This minibinder is aimed at a DUF1667 domain-containing protein from Eubacteriales. The interfaces described here are generated by a model and the binding effects are predicted from them; nothing has been measured.

Target sequence: MSGLNTSLTCILCPMSCVLELTVEDGRVIQLSGNNCKLGPTYAEKEMINPTRTLTTTVEIEGARIARLPVKTQGEIPKSMILECIRDIGRIKVKAPIRRGEVVLENVAGTGINVIATRDLS

Starting binder sequence: SRIRDEAEAMLEVVEGIDSEDAEALAEILKNFLELVDDFEDDEDAEVLEKALENLRELYDDIIKENS

The starting design lays two helices against the target. On helix 2, Glu20 and Asp21 form salt bridges with the target's Arg118, and Asp21 also pairs with Arg64. Ala24 and Ile28 cover Pro69 and nearby threonines, Asn31 hydrogen-bonds to the backbone of Thr53 and Thr55, and Glu34 and Asp38 pair with Arg52. Phe39, in the loop, rests on Lys78, Ile81 and Leu82. Helix 3 continues with Asp44 and Val47 near Leu82, Ile85 and Arg86, then Asn54, Glu57 and Leu58 around Arg67, Asp61 at Ile65 and Ala66, and Glu65 paired with Arg64. It is a mostly acidic binder facing a target patch rich in arginine, with greasy contacts in between.

## A24V and E34D

The first variant carries A24V and E34D, and it is predicted to bind about as strongly as the best design so far, here the starting design, which stays in place. Ala24 touches the target's Pro69; Val24 also reaches Arg118. Asp34 keeps Glu34's salt bridge with Arg52. Both changes are conservative, which probably explains the small effect.

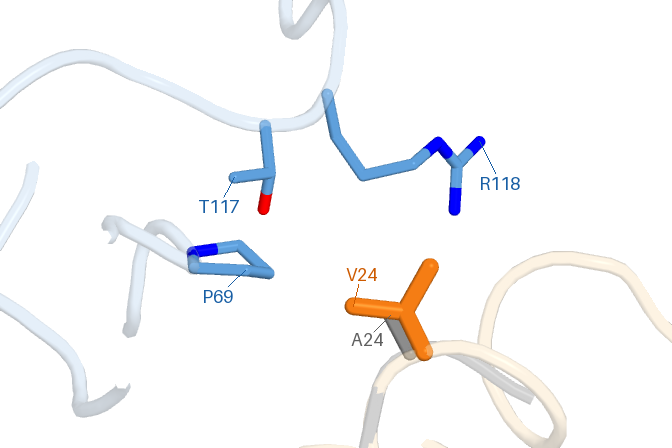
A24V on the binder (new side chain orange, old one gray) beside the target's Pro69, Thr117 and Arg118 (blue). These views use one predicted model apiece and draw its polar contacts as dashes; the text follows the consensus of the predictions, so the two can differ.

## D21N, E27Q and D61E

Together, D21N, E27Q and D61E are predicted to produce much looser binding than the best design so far, so none is kept. Asp21 had salt bridges with the target's Arg64 and Arg118, and Asp61 a hydrogen bond to the backbone of Ala66; Glu27 only grazed Thr55. The variant's modelled interface is too uncertain to read. Neutral Asn21 cannot keep those salt bridges, a plausible factor, but the three mutations aren't separated.

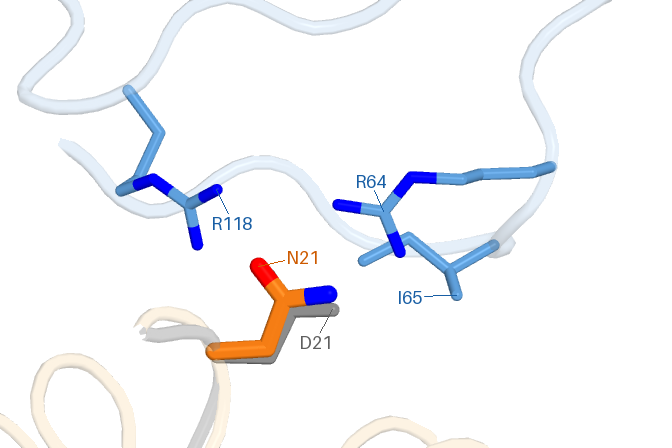
D21N laid onto the earlier design's pose, near the target's Arg64, Ile65 and Arg118.

## D44A and V47I

Here D44A and V47I are evaluated, and the resulting binder is predicted to be a much tighter one than the best design so far. Both are carried forward. Ala44 still sits on the target's Leu82, now without a charge. Ile47 keeps Val47's contacts with Ile85 and Arg86 and adds Leu82, while the binder's Glu43 gains a salt bridge with Arg86. Less charge and more greasy surface beside Leu82 likely help, though the pair can't be split.

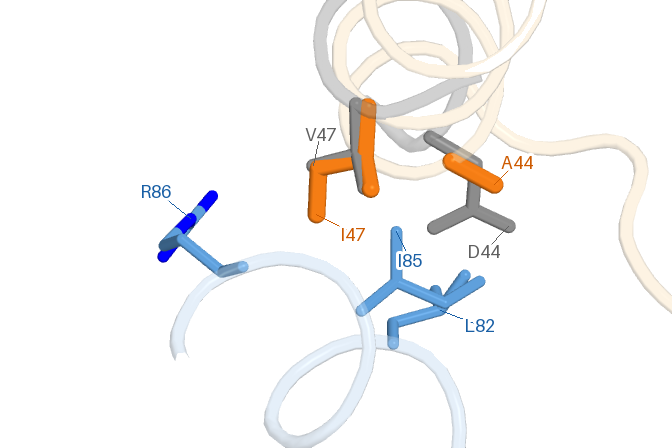
V47I and D44A beside the target's Leu82, Ile85 and Arg86.

## E20R, I28T and I47N

The combination of E20R, I28T and I47N is expected to weaken the complex with the target severely, and the best design so far stands. Glu20 had a salt bridge with the target's Arg118, Ile28 covered Thr55, Thr56 and Pro69, and Ile47 covered Leu82, Ile85 and Arg86. No trustworthy interface is modelled for the variant. It swaps an acid for a base near Arg118 and two greasy side chains for polar ones, so several losses may add up.

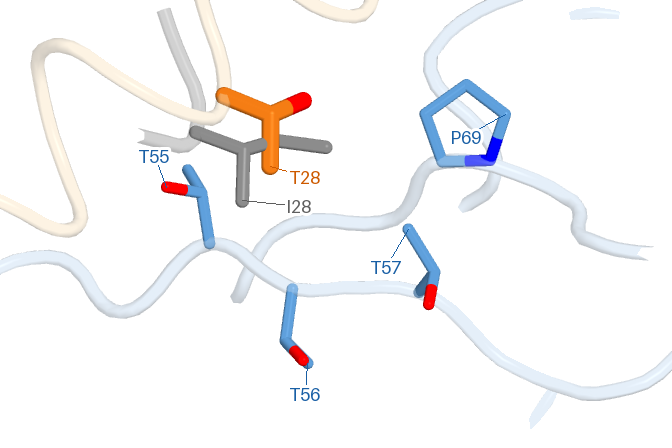
I28T near the target's Thr55, Thr56, Thr57 and Pro69.

## D38E and A51Q

Against the best design so far, D38E with A51Q likely wins on binding, by a clear margin, and both mutations are carried forward. Asp38 pairs with the target's Arg52 and Lys78; Glu38 keeps the Arg52 salt bridge and still lies against Lys78. Ala51 hardly meets Ile85, whereas Gln51 lies on it and hydrogen-bonds to Thr56. That new polar contact is a reasonable source of the gain, but the mutations come as a pair.

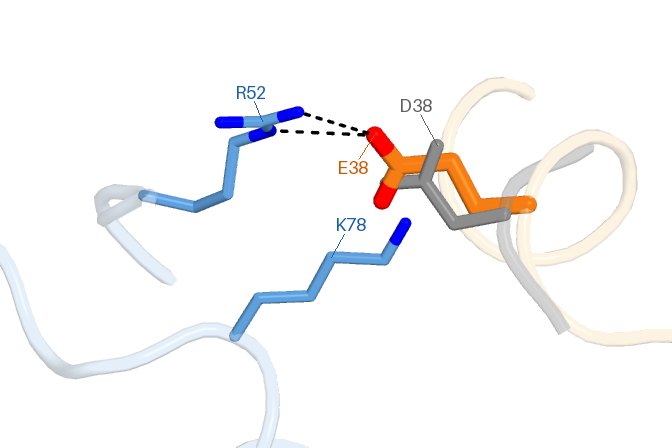
D38E near the target's Arg52 and Lys78.

## I28F and L58D

With I28F and L58D, the binder is predicted to bind far more weakly than the best design so far, which remains unchanged. Ile28 sits on the target's Thr55, Thr56 and Pro69, and Leu58 on Arg67. The variant's modelled interface can't be relied on, so its contacts say nothing. Phe28 may simply be too bulky for a spot that Ile fills, but L58D could share the blame.

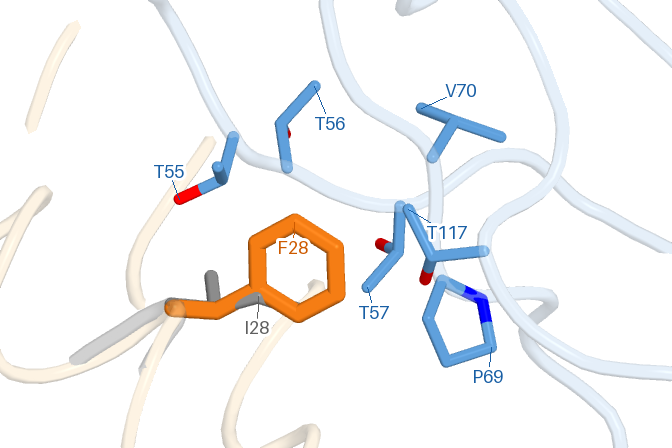
I28F laid onto the earlier design's pose, among the target's Thr55, Thr56, Thr57, Pro69, Val70 and Thr117.

## E27R, E57P and E65R

When compared with the best design so far, E27R, E57P and E65R together are predicted to produce looser binding, and they are dropped. Arg27 makes no steady contact. Pro57 still touches the target's Arg67 but loses Ala66, and Arg65 replaces a salt bridge with Arg64 by a like charge. Asp61 now pairs with Arg64 but gives up its hydrogen bond to Ala66's backbone, and Leu58 leaves Arg67. Repulsion at Arg64 probably contributes, as may proline, which fits poorly inside a helix.

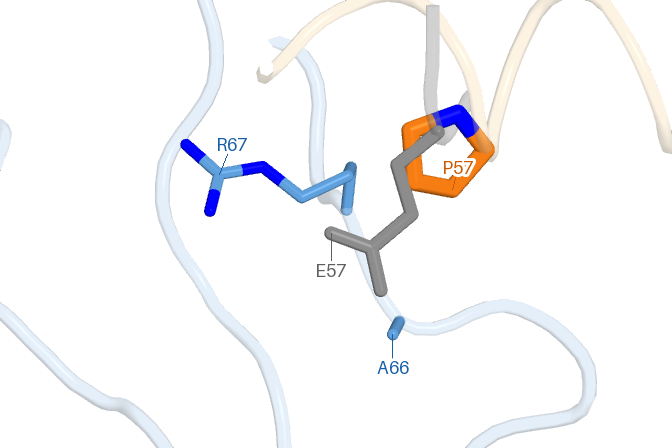
E57P near the target's Ala66 and Arg67.

## L35N, N54D and L55H

This time L35N, N54D and L55H are evaluated, and the binder is predicted to be tighter than the best design so far. All three are carried forward. Asn35 touches the target only lightly where Leu35 sat on Ile81, and Asn31 shifts off Thr55. In return, Asp54 adds a salt bridge to the existing contact with Arg67, and His55 settles on Thr56. The new opposite charge at Arg67 is a likely contributor, though no mutation is isolated.

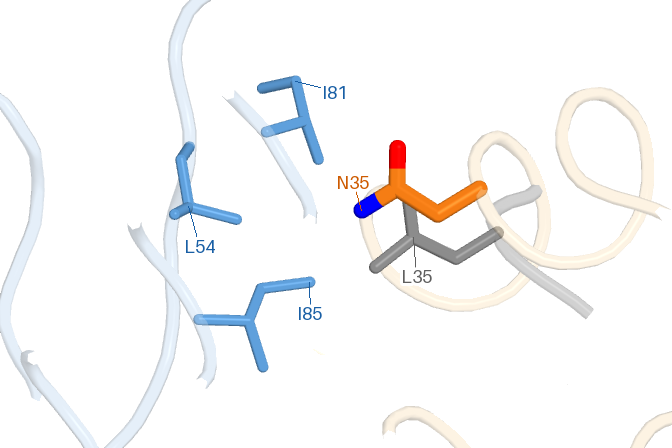
L35N near the target's Leu54, Ile81 and Ile85.

## E38K, D54N and E65A

E38K, D54N and E65A are jointly expected to weaken the complex with the target, so the best design so far is kept. Lys38 puts a positive charge near the target's Arg52 and Lys78, Asn54 touches Arg67 without a salt bridge, and Ala65 no longer reaches Arg64. Phe39, Ala44 and His55 each lose a contact too, while Asn31 regains Thr55. Three acids are lost opposite basic residues, which plausibly accounts for the drop.

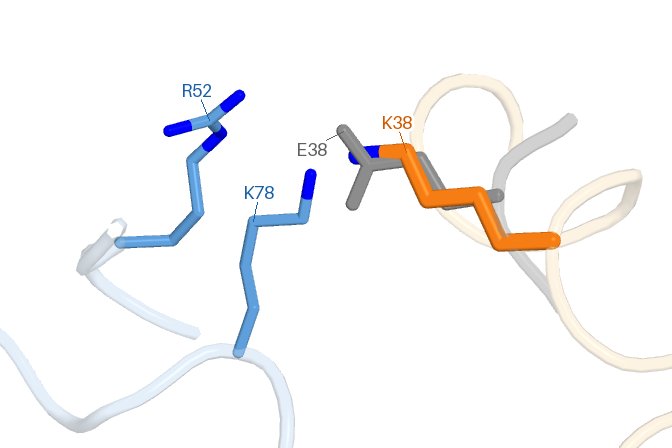
E38K near the target's Arg52 and Lys78.

## E57F, L58D and D61A

Against the best design so far, the E57F, L58D and D61A variant likely loses on binding, and heavily. Nothing is carried forward. Glu57 and Leu58 had been lying on the target's Arg67, with Glu57 also on Ala66, and Asp61 had been hydrogen-bonded to Ala66's backbone. The model offers no dependable interface in their place. Ala61 can't make that side-chain hydrogen bond, one possible cause among three.

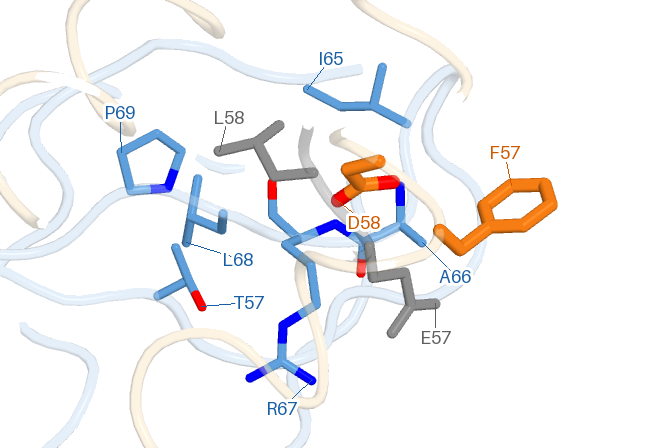
L58D and E57F laid onto the earlier design's pose, near the target's Thr57, Ile65, Ala66, Arg67, Leu68 and Pro69.

## E20M and E57R

Carrying E20M and E57R, the binder is predicted to bind about as strongly as the best design so far, which stays as it is. Met20 still lies on the target's Arg118 but without Glu20's salt bridge. Arg57 stays on Arg67 despite the like charge and loses Ala66. On charge alone this should cost something, and the contacts don't explain why it doesn't.

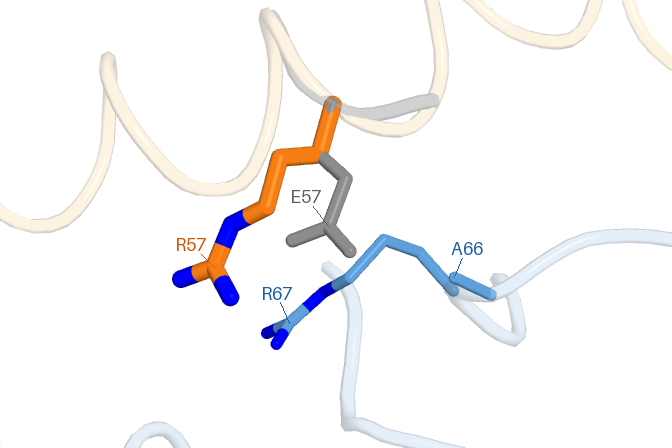
E57R near the target's Ala66 and Arg67.

## I47R and E65V

I47R and E65V in the binder are predicted to produce looser binding than the best design so far has, and neither is kept. Arg47 hydrogen-bonds to the backbone of the target's Leu82, but it sits close to Arg86, and Glu43 loses its salt bridge there. Contact with Ile85 disappears, as does Glu65's salt bridge with Arg64. Like charges at Arg86 probably hurt, with E65V a possible second cause.

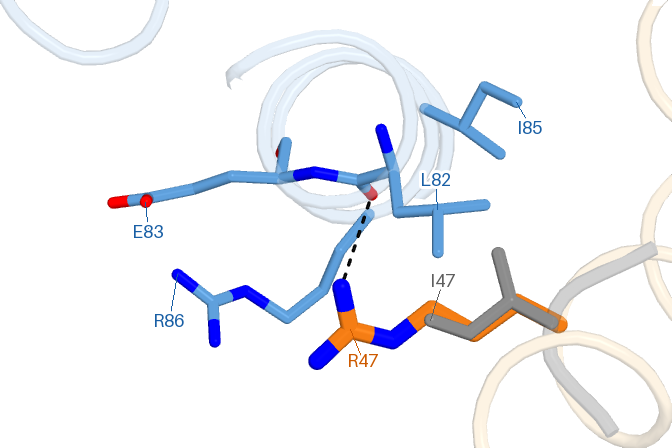
I47R near the target's Leu82, Glu83, Ile85 and Arg86.

## D54N and E57K

Now D54N and E57K are evaluated, and the binder is predicted to be about as tight as the best design so far, so that design stays. Asn54 keeps touching the target's Arg67 without the salt bridge. Lys57 also touches Arg67, bringing a like charge, and loses Ala66. The contacts look poorer, yet the prediction hardly moves, and nothing in them says why.

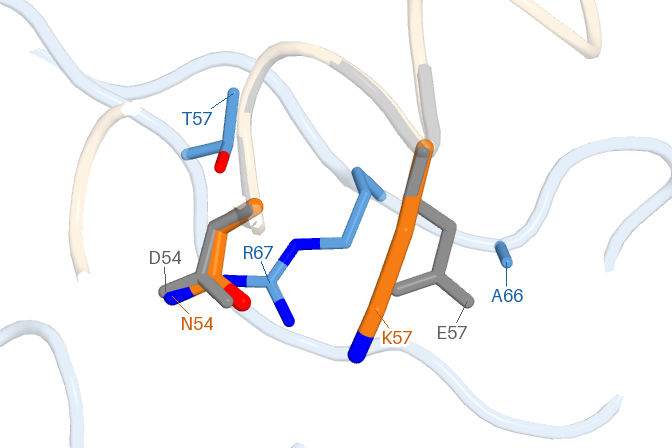
D54N and E57K near the target's Thr57, Ala66 and Arg67.

## A24K and E27M

The pair A24K and E27M is expected to leave the complex with the target about unchanged, and the best design so far is retained. Lys24 keeps Pro69, trades Arg118 for Thr117 and comes near the target's Arg99, a like charge. Glu20 gains a salt bridge with that same Arg99, which may offset it. Met27, like Glu27, only grazes Thr55.

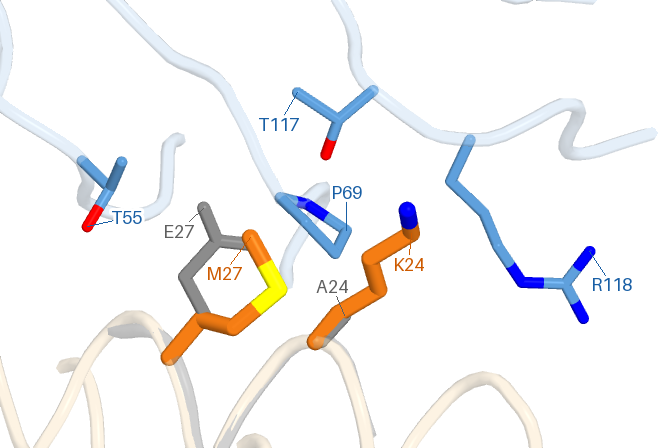
A24K and E27M near the target's Thr55, Pro69, Thr117 and Arg118.

## A24D and Q51M

Against the best design so far, A24D with Q51M likely loses on binding, and it is set aside. Asp24 gains a salt bridge with the target's Arg118. Met51 covers Thr56 and Ile85 but can't replace Gln51's side-chain hydrogen bond to Thr56, a plausible cost. Asn31 picks up Thr55 while Phe39 lets go of Lys78.

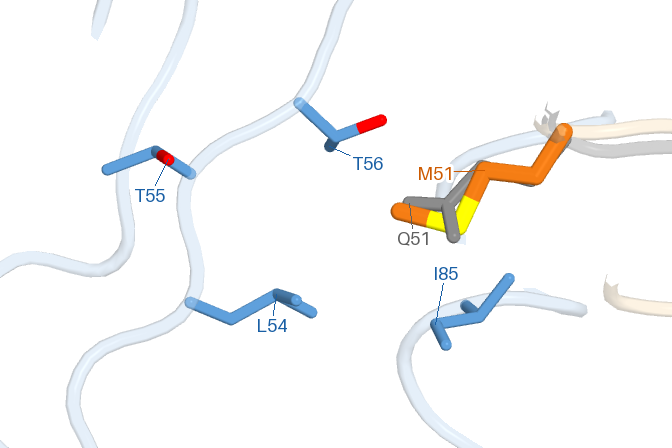
Q51M near the target's Leu54, Thr55, Thr56 and Ile85.

## N31Y, I47E and H55Q

Under N31Y, I47E and H55Q, the binder is predicted to bind far more weakly than the best design so far, which is again unchanged. Tyr31 lies on the target's Thr53 and Leu54 but loses Asn31's hydrogen bonds to the backbone of Thr53 and Thr55. Glu47 pairs with Arg86 yet gives up Ile85, and Gln55 makes no steady contact. Putting a charge where Ile47 met greasy residues is a likely cost, shared with the other changes.

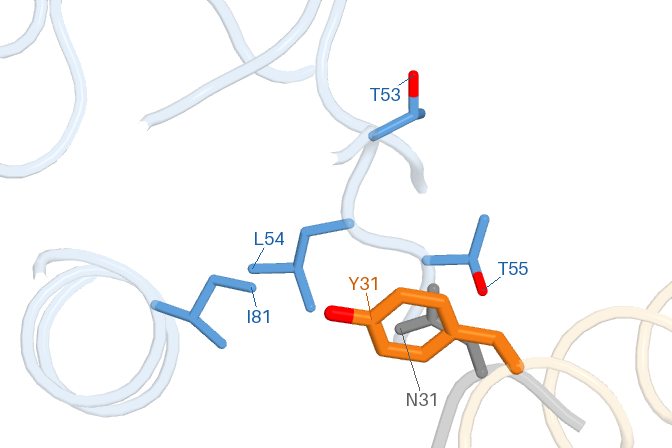
N31Y near the target's Thr53, Leu54, Thr55 and Ile81.

## The design that comes out on top

The best design overall carries L35N, D38E, D44A, V47I, A51Q, N54D and L55H, and it is predicted to bind much more tightly than the starting design.

Final binder sequence: SRIRDEAEAMLEVVEGIDSEDAEALAEILKNFLENVDEFEDDEAAEILEKQLEDHRELYDDIIKENS

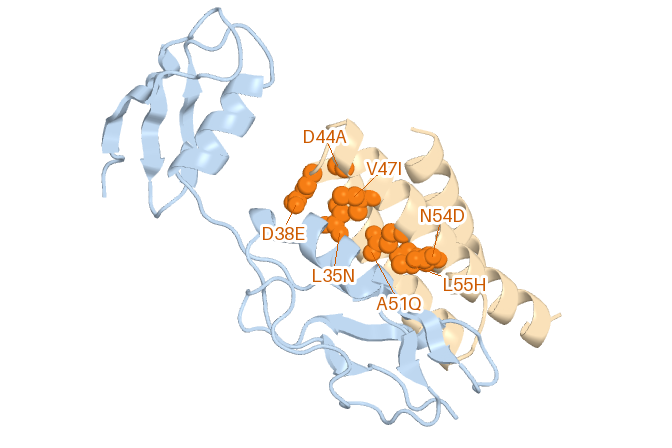
The whole final complex, with the target pale blue, the binder pale orange and the side chains that differ from the start shown as orange spheres.

## What this target wants from a binder

The predictions favor a greasy core framed by acids. Position 47 gives the most consistent signal: Ile does well against Leu82, Ile85 and Arg86, while Asn, Arg and Glu all come with losses. Ile28 also looks worth keeping over Thr or Phe, and Leu58 over Asp, though those swaps never came alone. A small, uncharged Ala44 suits Leu82.

Around the core, acids facing the target's arginines are favored at 21, 38 and 65, with Glu38 preferred to Lys. Polar side chains that hydrogen-bond look useful at 31, 51 and 61. All of this rests on combined mutations.

Not every salt bridge matters equally. Losing the one at Glu20 or Asp54 can be neutral, and position 57 tolerates Arg or Lys, though variants with Pro or Phe there do worse. Position 24 accepts Val or Lys, and 27 contributes little. What to avoid, then, is polar or charged side chains in the greasy core, and basic ones facing Arg52, Arg64 or Arg86.